# Fitting a minibinder to the helices of an ATP-cone domain

The target is an ATP-cone domain-containing protein from Candidatus Saccharibacteria, and the binder is a helical miniprotein of 88 residues.

Target sequence: MVDTMLVKRGGGLEAYDPAKLRSSLAAACKSVRAPEGEAETSAALAVARVERWLMGRPEVTTADIRRKAAEALVVYNPEAAYIYQQHKNIS

Starting binder: SSAASYDRADLRALLRLVRAFRRAGPKDPEDREILKDVEADVESQIEDGDEAQINSTMRFFIRLLRRVAKSVGREERRELERMLREFD

Backbone model:
Amino acid sequence: MVDTMLVKRGGGLEAYDPAKLRSSLAAACKSVRAPEGEAETSAALAVARVERWLMGRPEVTTADIRRKAAEALVVYNPEAAYIYQQHKNIS
Amino acid sequence: SSAASYDRADLRALLRLVRAFRRAGPKDPEDREILKDVEADVESQIEDGDEAQINSTMRFFIRLLRRVAKSVGREERRELERMLREFD
Repeated sequence: MVDTMLVKRGGGLEAYDPAKLRSSLAAACKSVRAPEGEAETSAALAVARVERWLMGRPEVTTADIRRKAAEALVVYNPEAAYIYQQHKNIS
Repeated sequence: SSAASYDRADLRALLRLVRAFRRAGPKDPEDREILKDVEADVESQIEDGDEAQINSTMRFFIRLLRRVAKSVGREERRELERMLREFD
């Protein structure tokens, strides 16, 4: 399991939440009209790449993880990756 | 009116094809990483995937493998593309 903490812009800490990241990436894929199953698969593959990068890193910034997630998503849906980077907060 | 309907047996056939792609050794390093990602996901879905997810995943991976075939040598590409057409 990945035990990384995210350092937020204001300095607070948040535990890494893979479900939240996966949901955000899938939402970006759906926003560019990827079918739901494709969106879920692309998000899962991108999360797996991000988690490999997180191995051995106890803390990363939220900016770092967002950048790495976008880089991973480019592999599977470049348009969604661009949209993901443009959105500051989907919630 | 869904055209193709795929099941777990089709996922197993896709797994064999992904492994054939890896043996062919695409020249682009990113394509080799994509094949590793796809193989792991297909293995997971064979074990735990539901029918709806399998169908979308199959269509996506077939399309993706057609792109990867472009970085494989000419002779091996012909064979891999023939195998891909078996899913049509």

The site on the target is mostly helical. Acidic Glu36 and Glu38 flank Gly37 at one end, Thr41 and Leu45 follow, and then come basic Arg49 and Arg52. Val75 and Tyr76 add a largely nonpolar patch. The binder meets this surface with its second and third helices and the loop between them.

All structures and effects described here come from computation and interface scoring, not from experiment. Each mutant is built on and compared with the template, the best design up to that point. Target residues are labelled as such, and all others are the binder's.

## Helix 2 and the target's arginines

E30I/Q53D is predicted to be very harmful. In the template, Glu30 on helix 2 forms a salt bridge with target Arg49 and rests against target Val75, while Gln53 in the loop hydrogen-bonds to target Thr41 and the Gly37 backbone. Isoleucine cannot pair with an arginine, and aspartate brings negative charge toward the acidic end of the site. Either could be at fault, but the mutant has no reliable docked structure to check.

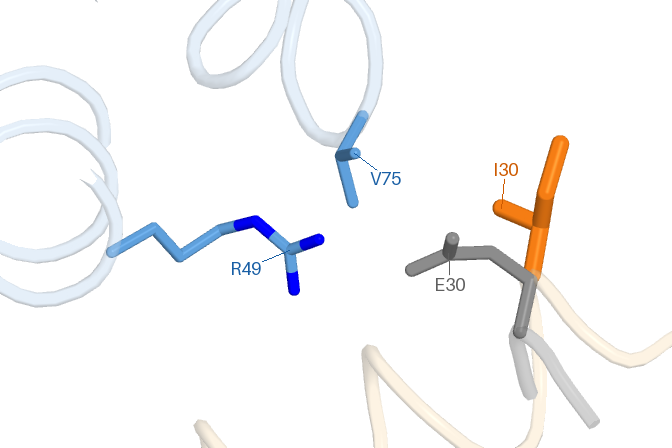
E30I near target Arg49 and Val75, with the old side chain in gray, the new one in orange and target residues in blue. Here and below, any dashes link polar atoms that lie close in one sampled model; the discussion ignores those that don't recur across predictions.

With E33A/D37S/Q45H, predicted affinity is far lower, and the binding mode is again uncertain. Glu33 only grazes target Arg49, and Gln45 has no lasting contact. Asp37, however, forms salt bridges with target Arg49 and Arg52 and hydrogen-bonds to target Tyr76. A short, neutral serine cannot do all that, which makes D37S the main suspect, though it is not tested alone.

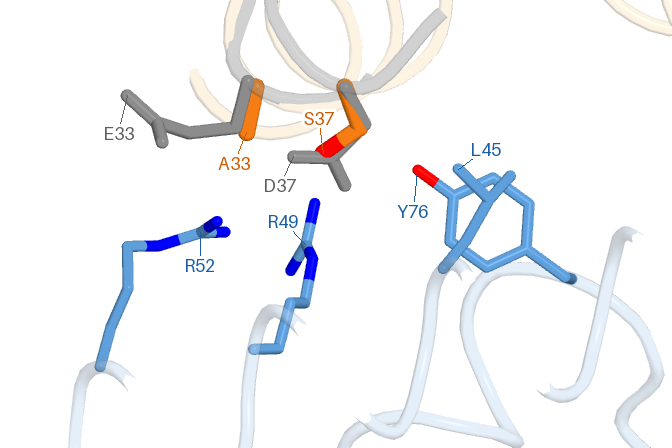
D37S and E33A, overlaid on the template's pose, with target Leu45, Arg49, Arg52 and Tyr76.

E30Y/I34Y is far inferior by the score and cannot be placed with confidence. Ile34 normally lies against target Val75 and Tyr76, one helical turn from Glu30. Putting tyrosine at both positions removes the charge that pairs with target Arg49 and may crowd the nonpolar patch.

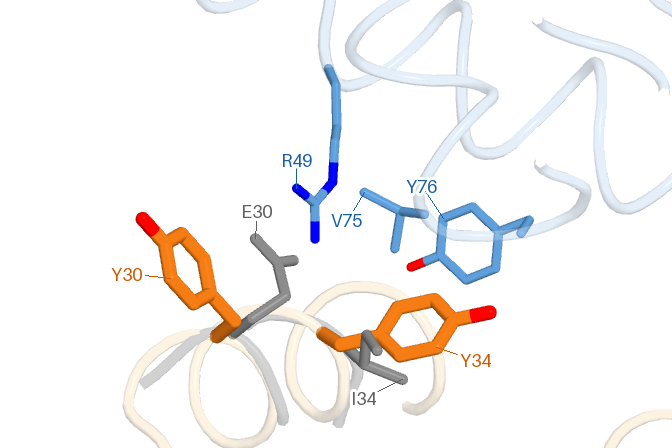
I34Y and E30Y, overlaid on the template's pose, with target Arg49, Val75 and Tyr76.

## Across helices 2 and 3

R63Y/L64V lowers predicted affinity sharply and leaves the docking unresolved. On helix 3, Arg63 pairs with target Glu38, and Leu64 leans on target Tyr76. Tyrosine lacks the positive charge and valine has less reach, so both contacts are plausibly weakened.

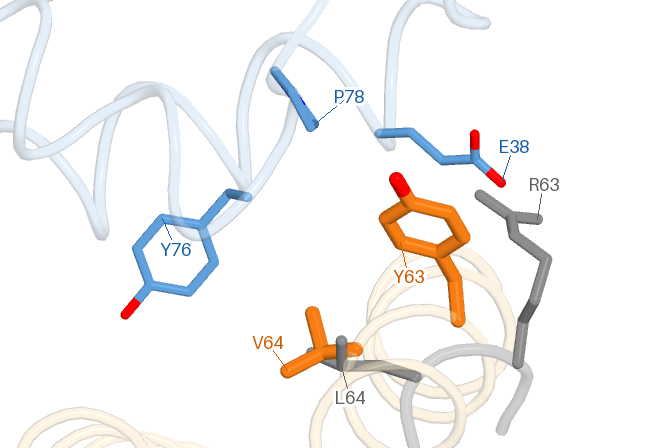
R63Y and L64V beside target Glu38, Tyr76 and Pro78.

E33I/F60W is predicted to do serious harm. Glu33 is peripheral, but Phe60 sits centrally, touching target Glu38, Thr41 and Tyr76. Tryptophan's larger ring system may not fit that space, although no dependable model of the complex emerges to confirm it.

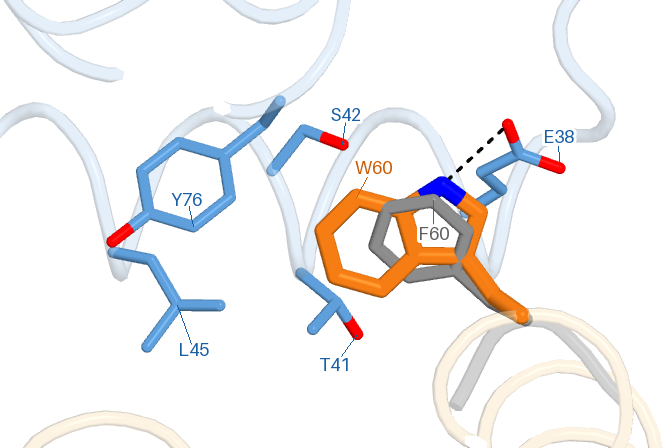
F60W among target Glu38, Thr41, Ser42, Leu45 and Tyr76.

For E30D/S56E, predicted affinity falls a long way. Asp30 keeps the charge but is one carbon shorter, and it loses both the salt bridge to target Arg49 and the contact with target Val75. Glu56 stays against target Gly37, as the serine does, and adds a hydrogen bond to its backbone. Arg67 also gains one to the backbone of target Val75. These gains seem outweighed by the lost bridge, by the extra acid near the target's glutamates, or by both.

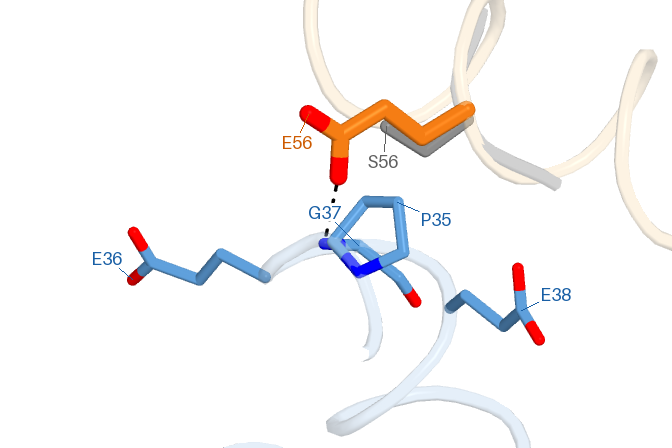
S56E next to target Pro35, Glu36, Gly37 and Glu38.

E30R/E33F is much inferior by the score, with no trustworthy binding geometry. Both template glutamates lie near target Arg49. The mutant removes their negative charge and sets an arginine opposite an arginine, so repulsion is a likely contributor.

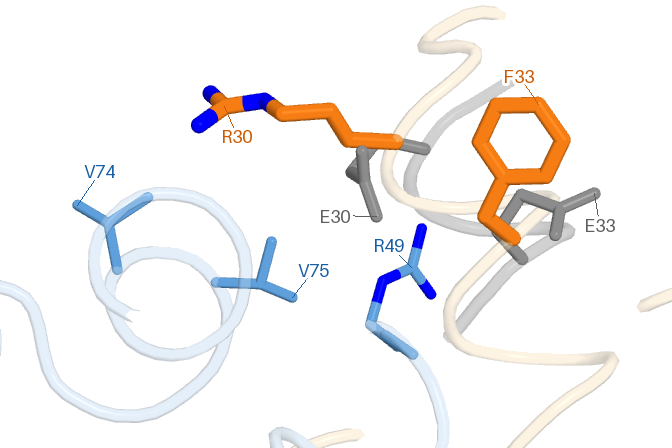
E30R and E33F with target Arg49, Val74 and Val75.

## The loop and the central contacts

S1N/D41H/Q53H is predicted to be helpful, and it becomes the template. Position 1 stays clear of the target. His41 touches target Leu45 just as Asp41 does, while Phe61 loses its own contact with that leucine. His53 gives up the glutamine's hydrogen bonds and instead lies against target Glu36 and Gly37. A mostly neutral ring may suit a leucine better than a carboxylate does, and His53 may cover the acidic end well, but the credit cannot be divided.

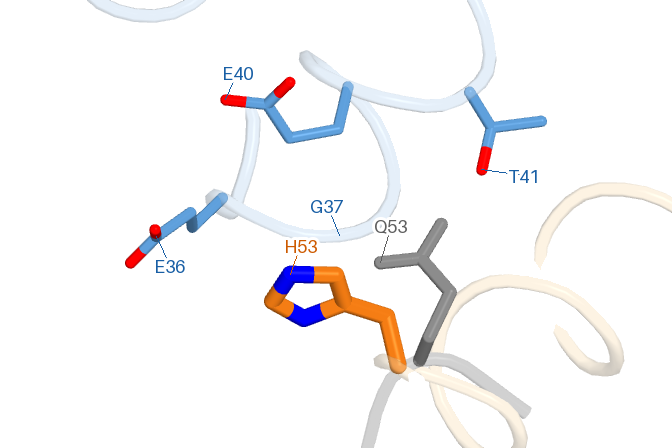
Q53H beside target Glu36, Gly37, Glu40 and Thr41.

P29Q/F60L has lower predicted affinity than this new template. Neither residue at position 29 engages the target. Phe60 here spans target Glu38, Thr41, Ser42 and Tyr76, whereas Leu60 keeps only the threonine. On helix 2, Glu30 also slips off target Val75 and Ile34 off target Tyr76, suggesting that the ring helps seat both helices.

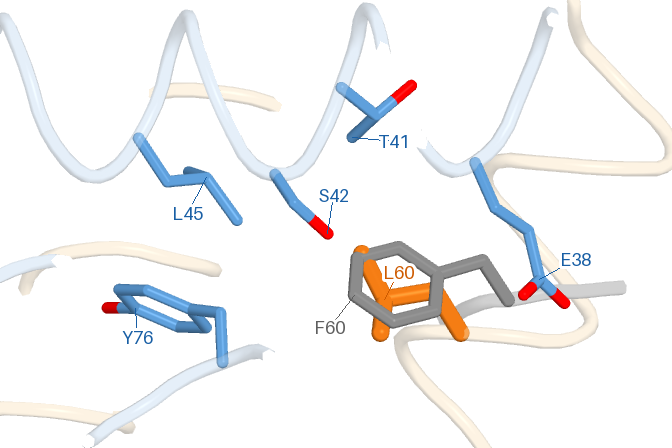
F60L with target Glu38, Thr41, Ser42, Leu45 and Tyr76.

Q45L/D50K is superior by the score and is carried forward as the template. Neither position makes a steady contact with the target, before or after. Nearby, Ser56 and Thr57 gain hydrogen bonds to the backbone of target Gly37, and Thr57 releases target Thr41. The effect looks indirect. Leucine may stabilize helix 2, or a lysine in the loop may better suit the target's acidic end, but the contacts do not settle it.

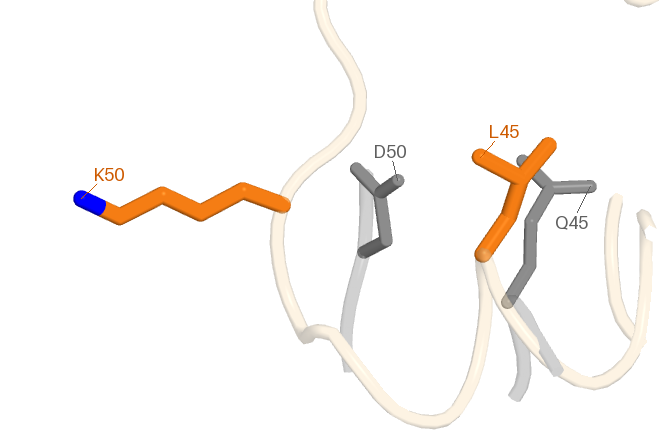
Q45L and D50K on the binder, with no target residue close enough to be drawn.

## Helix 3 and its neighbours

S56Y/R67Y is predicted to be strongly harmful. In the current template, Ser56 and Arg67 hydrogen-bond to the target backbone at Gly37 and Val75, respectively. Tyr56 trades its bond for packing against target Pro35 and Gly37, and Tyr67 makes no stable contact. Thr57 also switches from target Gly37 back to Thr41. Phe61 regains target Leu45, but the added packing apparently cannot replace the backbone bonds.

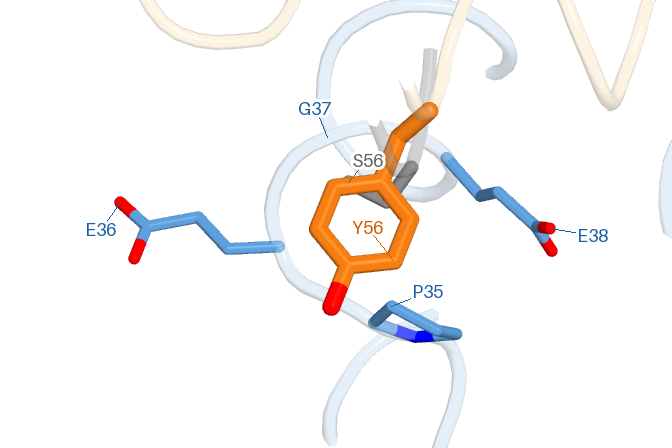
S56Y near target Pro35, Glu36, Gly37 and Glu38.

F60L/F61L/R77E is inferior by the score. Leu60 holds target Glu38 and Thr41 but lets go of Ser42 and Tyr76. Leu61 only brushes target Thr41, which Phe61 contacts firmly, and position 77 on helix 4 remains outside the interface. Helix 2 picks up contacts, including Lys36 with target Arg52, while Arg67 loses its backbone bond. The smaller side chains probably leave the centre underfilled.

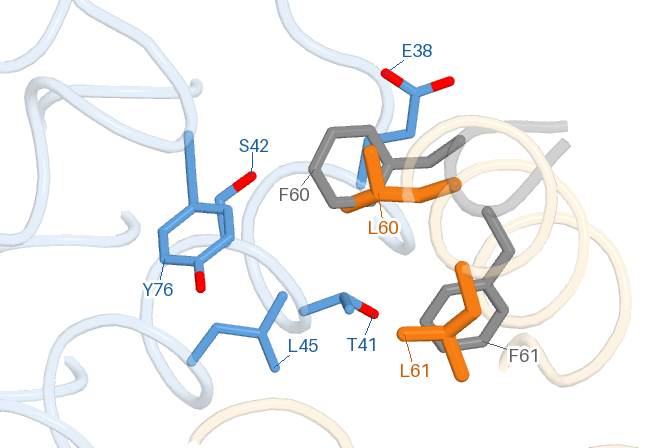
F60L and F61L facing target Glu38, Thr41, Ser42, Leu45 and Tyr76.

Predicted affinity is much lower for E30S/E33L/F60I. Ser30 and Leu33 both lose touch with the target, and the Glu30 salt bridge goes with them. Ile60 still reaches target Thr41, Ser42 and Tyr76, but not Glu38. The binder shifts, bringing Ser56 and Arg59 against target Glu38 while Ile34 leaves target Tyr76 and Asp37 loses its hydrogen bond there. Changing the charged edge and the centre together seems to unseat it.

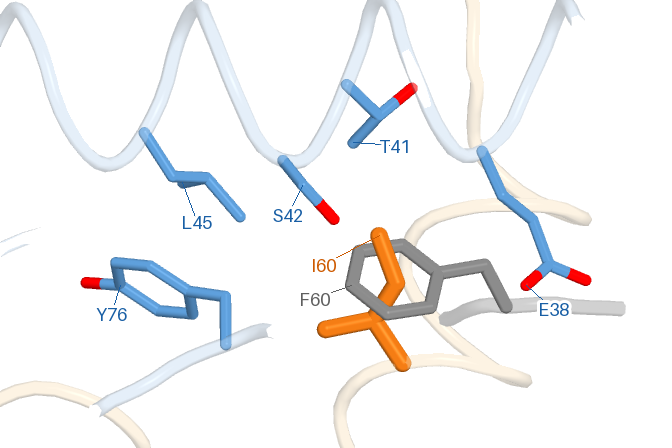
F60I amid target Glu38, Thr41, Ser42, Leu45 and Tyr76.

## Around target Val75 and Tyr76

I34Y/T57S/R63K is predicted to be highly harmful. Tyr34 keeps target Val75 but meets Arg49 in place of Tyr76. Asp37 loses its salt bridge to that arginine, so the bulky ring may be intruding on the pair. Lys63 only skims target Glu38, where arginine forms a bridge. Ser57 looks the mildest change, keeping the bond to target Gly37 and adding one to Thr41.

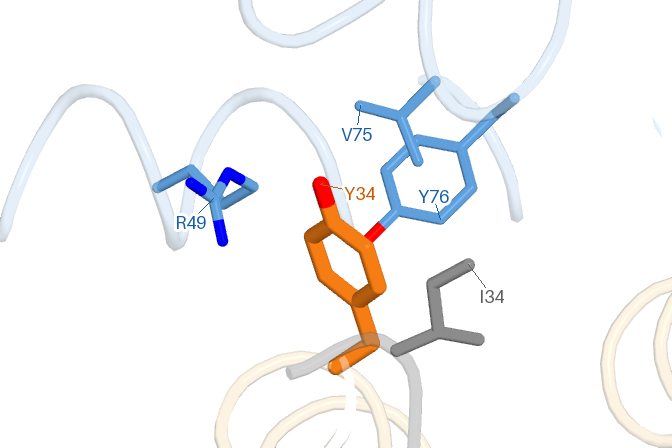
I34Y with target Arg49, Val75 and Tyr76.

H41I/F60L/L64V comes out far inferior by the score. The local changes look modest: Ile41 touches target Thr41 as well as Leu45, Leu60 loses only target Ser42, and Val64 still meets target Tyr76. Yet Glu30 loses its packing with target Val75, Ile34 with target Tyr76, and Asp37 with target Arg49. Shrinking positions 60 and 64 may change how helix 2 sits, though Ile41 could also contribute.

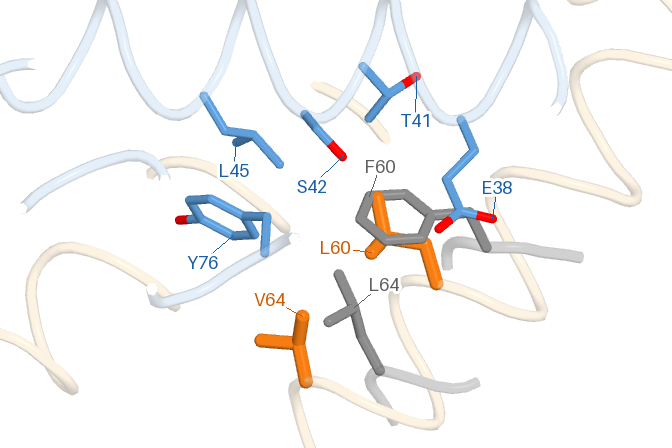
F60L and L64V near target Glu38, Thr41, Ser42, Leu45 and Tyr76.

E33Y/F60V/R67K brings a large drop in predicted affinity. Tyr33 turns the glutamate's glancing contact with target Arg52 into real packing. However, Val60 falls short of target Ser42 and Tyr76, and Lys67 loses the arginine's bond to the target Val75 backbone. Glu30, Ile34 and Asp37 shed the same packing as in the previous mutant, again hinting that helix 2 depends on a well-filled centre.

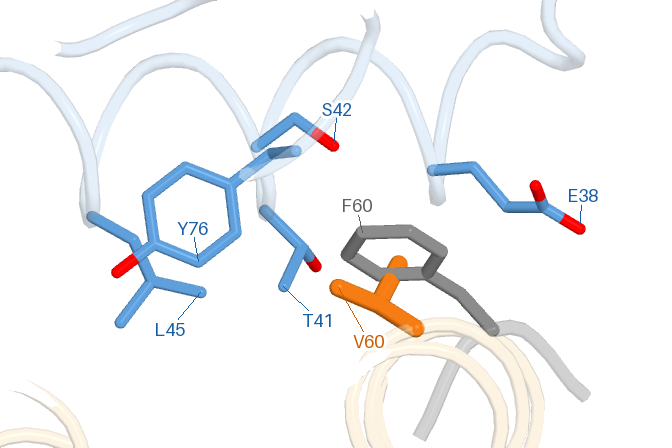
F60V opposite target Glu38, Thr41, Ser42, Leu45 and Tyr76.

## What this target wants

The best design carries S1N/D41H/Q45L/D50K/Q53H. Its predicted affinity is far higher than that of the starting binder, and its interface is modelled with confidence.

Final binder: NSAASYDRADLRALLRLVRAFRRAGPKDPEDREILKDVEAHVESLIEDGKEAHINSTMRFFIRLLRRVAKSVGREERRELERMLREFD

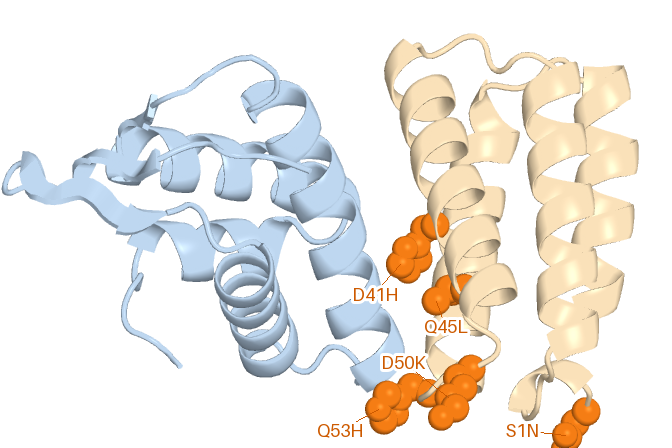
The final complex, with the target in pale blue, the binder in pale orange and side chains that differ from the start as orange spheres.

Every mutant combines several mutations, so the preferences at single positions are inferences. The predictions favor acids facing target Arg49 and Arg52: Asp37, and a glutamate at 30, where aspartate appears too short. At the centre they favor Phe60, supported by Phe61, with Ile34 and Leu64 as medium-sized nonpolar partners for target Tyr76. Arginine is preferred to lysine or tyrosine at 63, for target Glu38, and at 67, for the target Val75 backbone.

Near target Gly37, the models favor small hydroxyl side chains at 56 and 57. The gains come with histidines at 41 and 53, and with Leu45 and Lys50 just outside the binder's contact surface.

The predictions argue against removing the helix 2 acids, adding acids near the target's glutamates, putting tyrosine at 34 or 56, and replacing Phe60 with either tryptophan or a smaller aliphatic residue. In these models, extra contacts at the rim do not make up for losing the salt bridges or the central packing.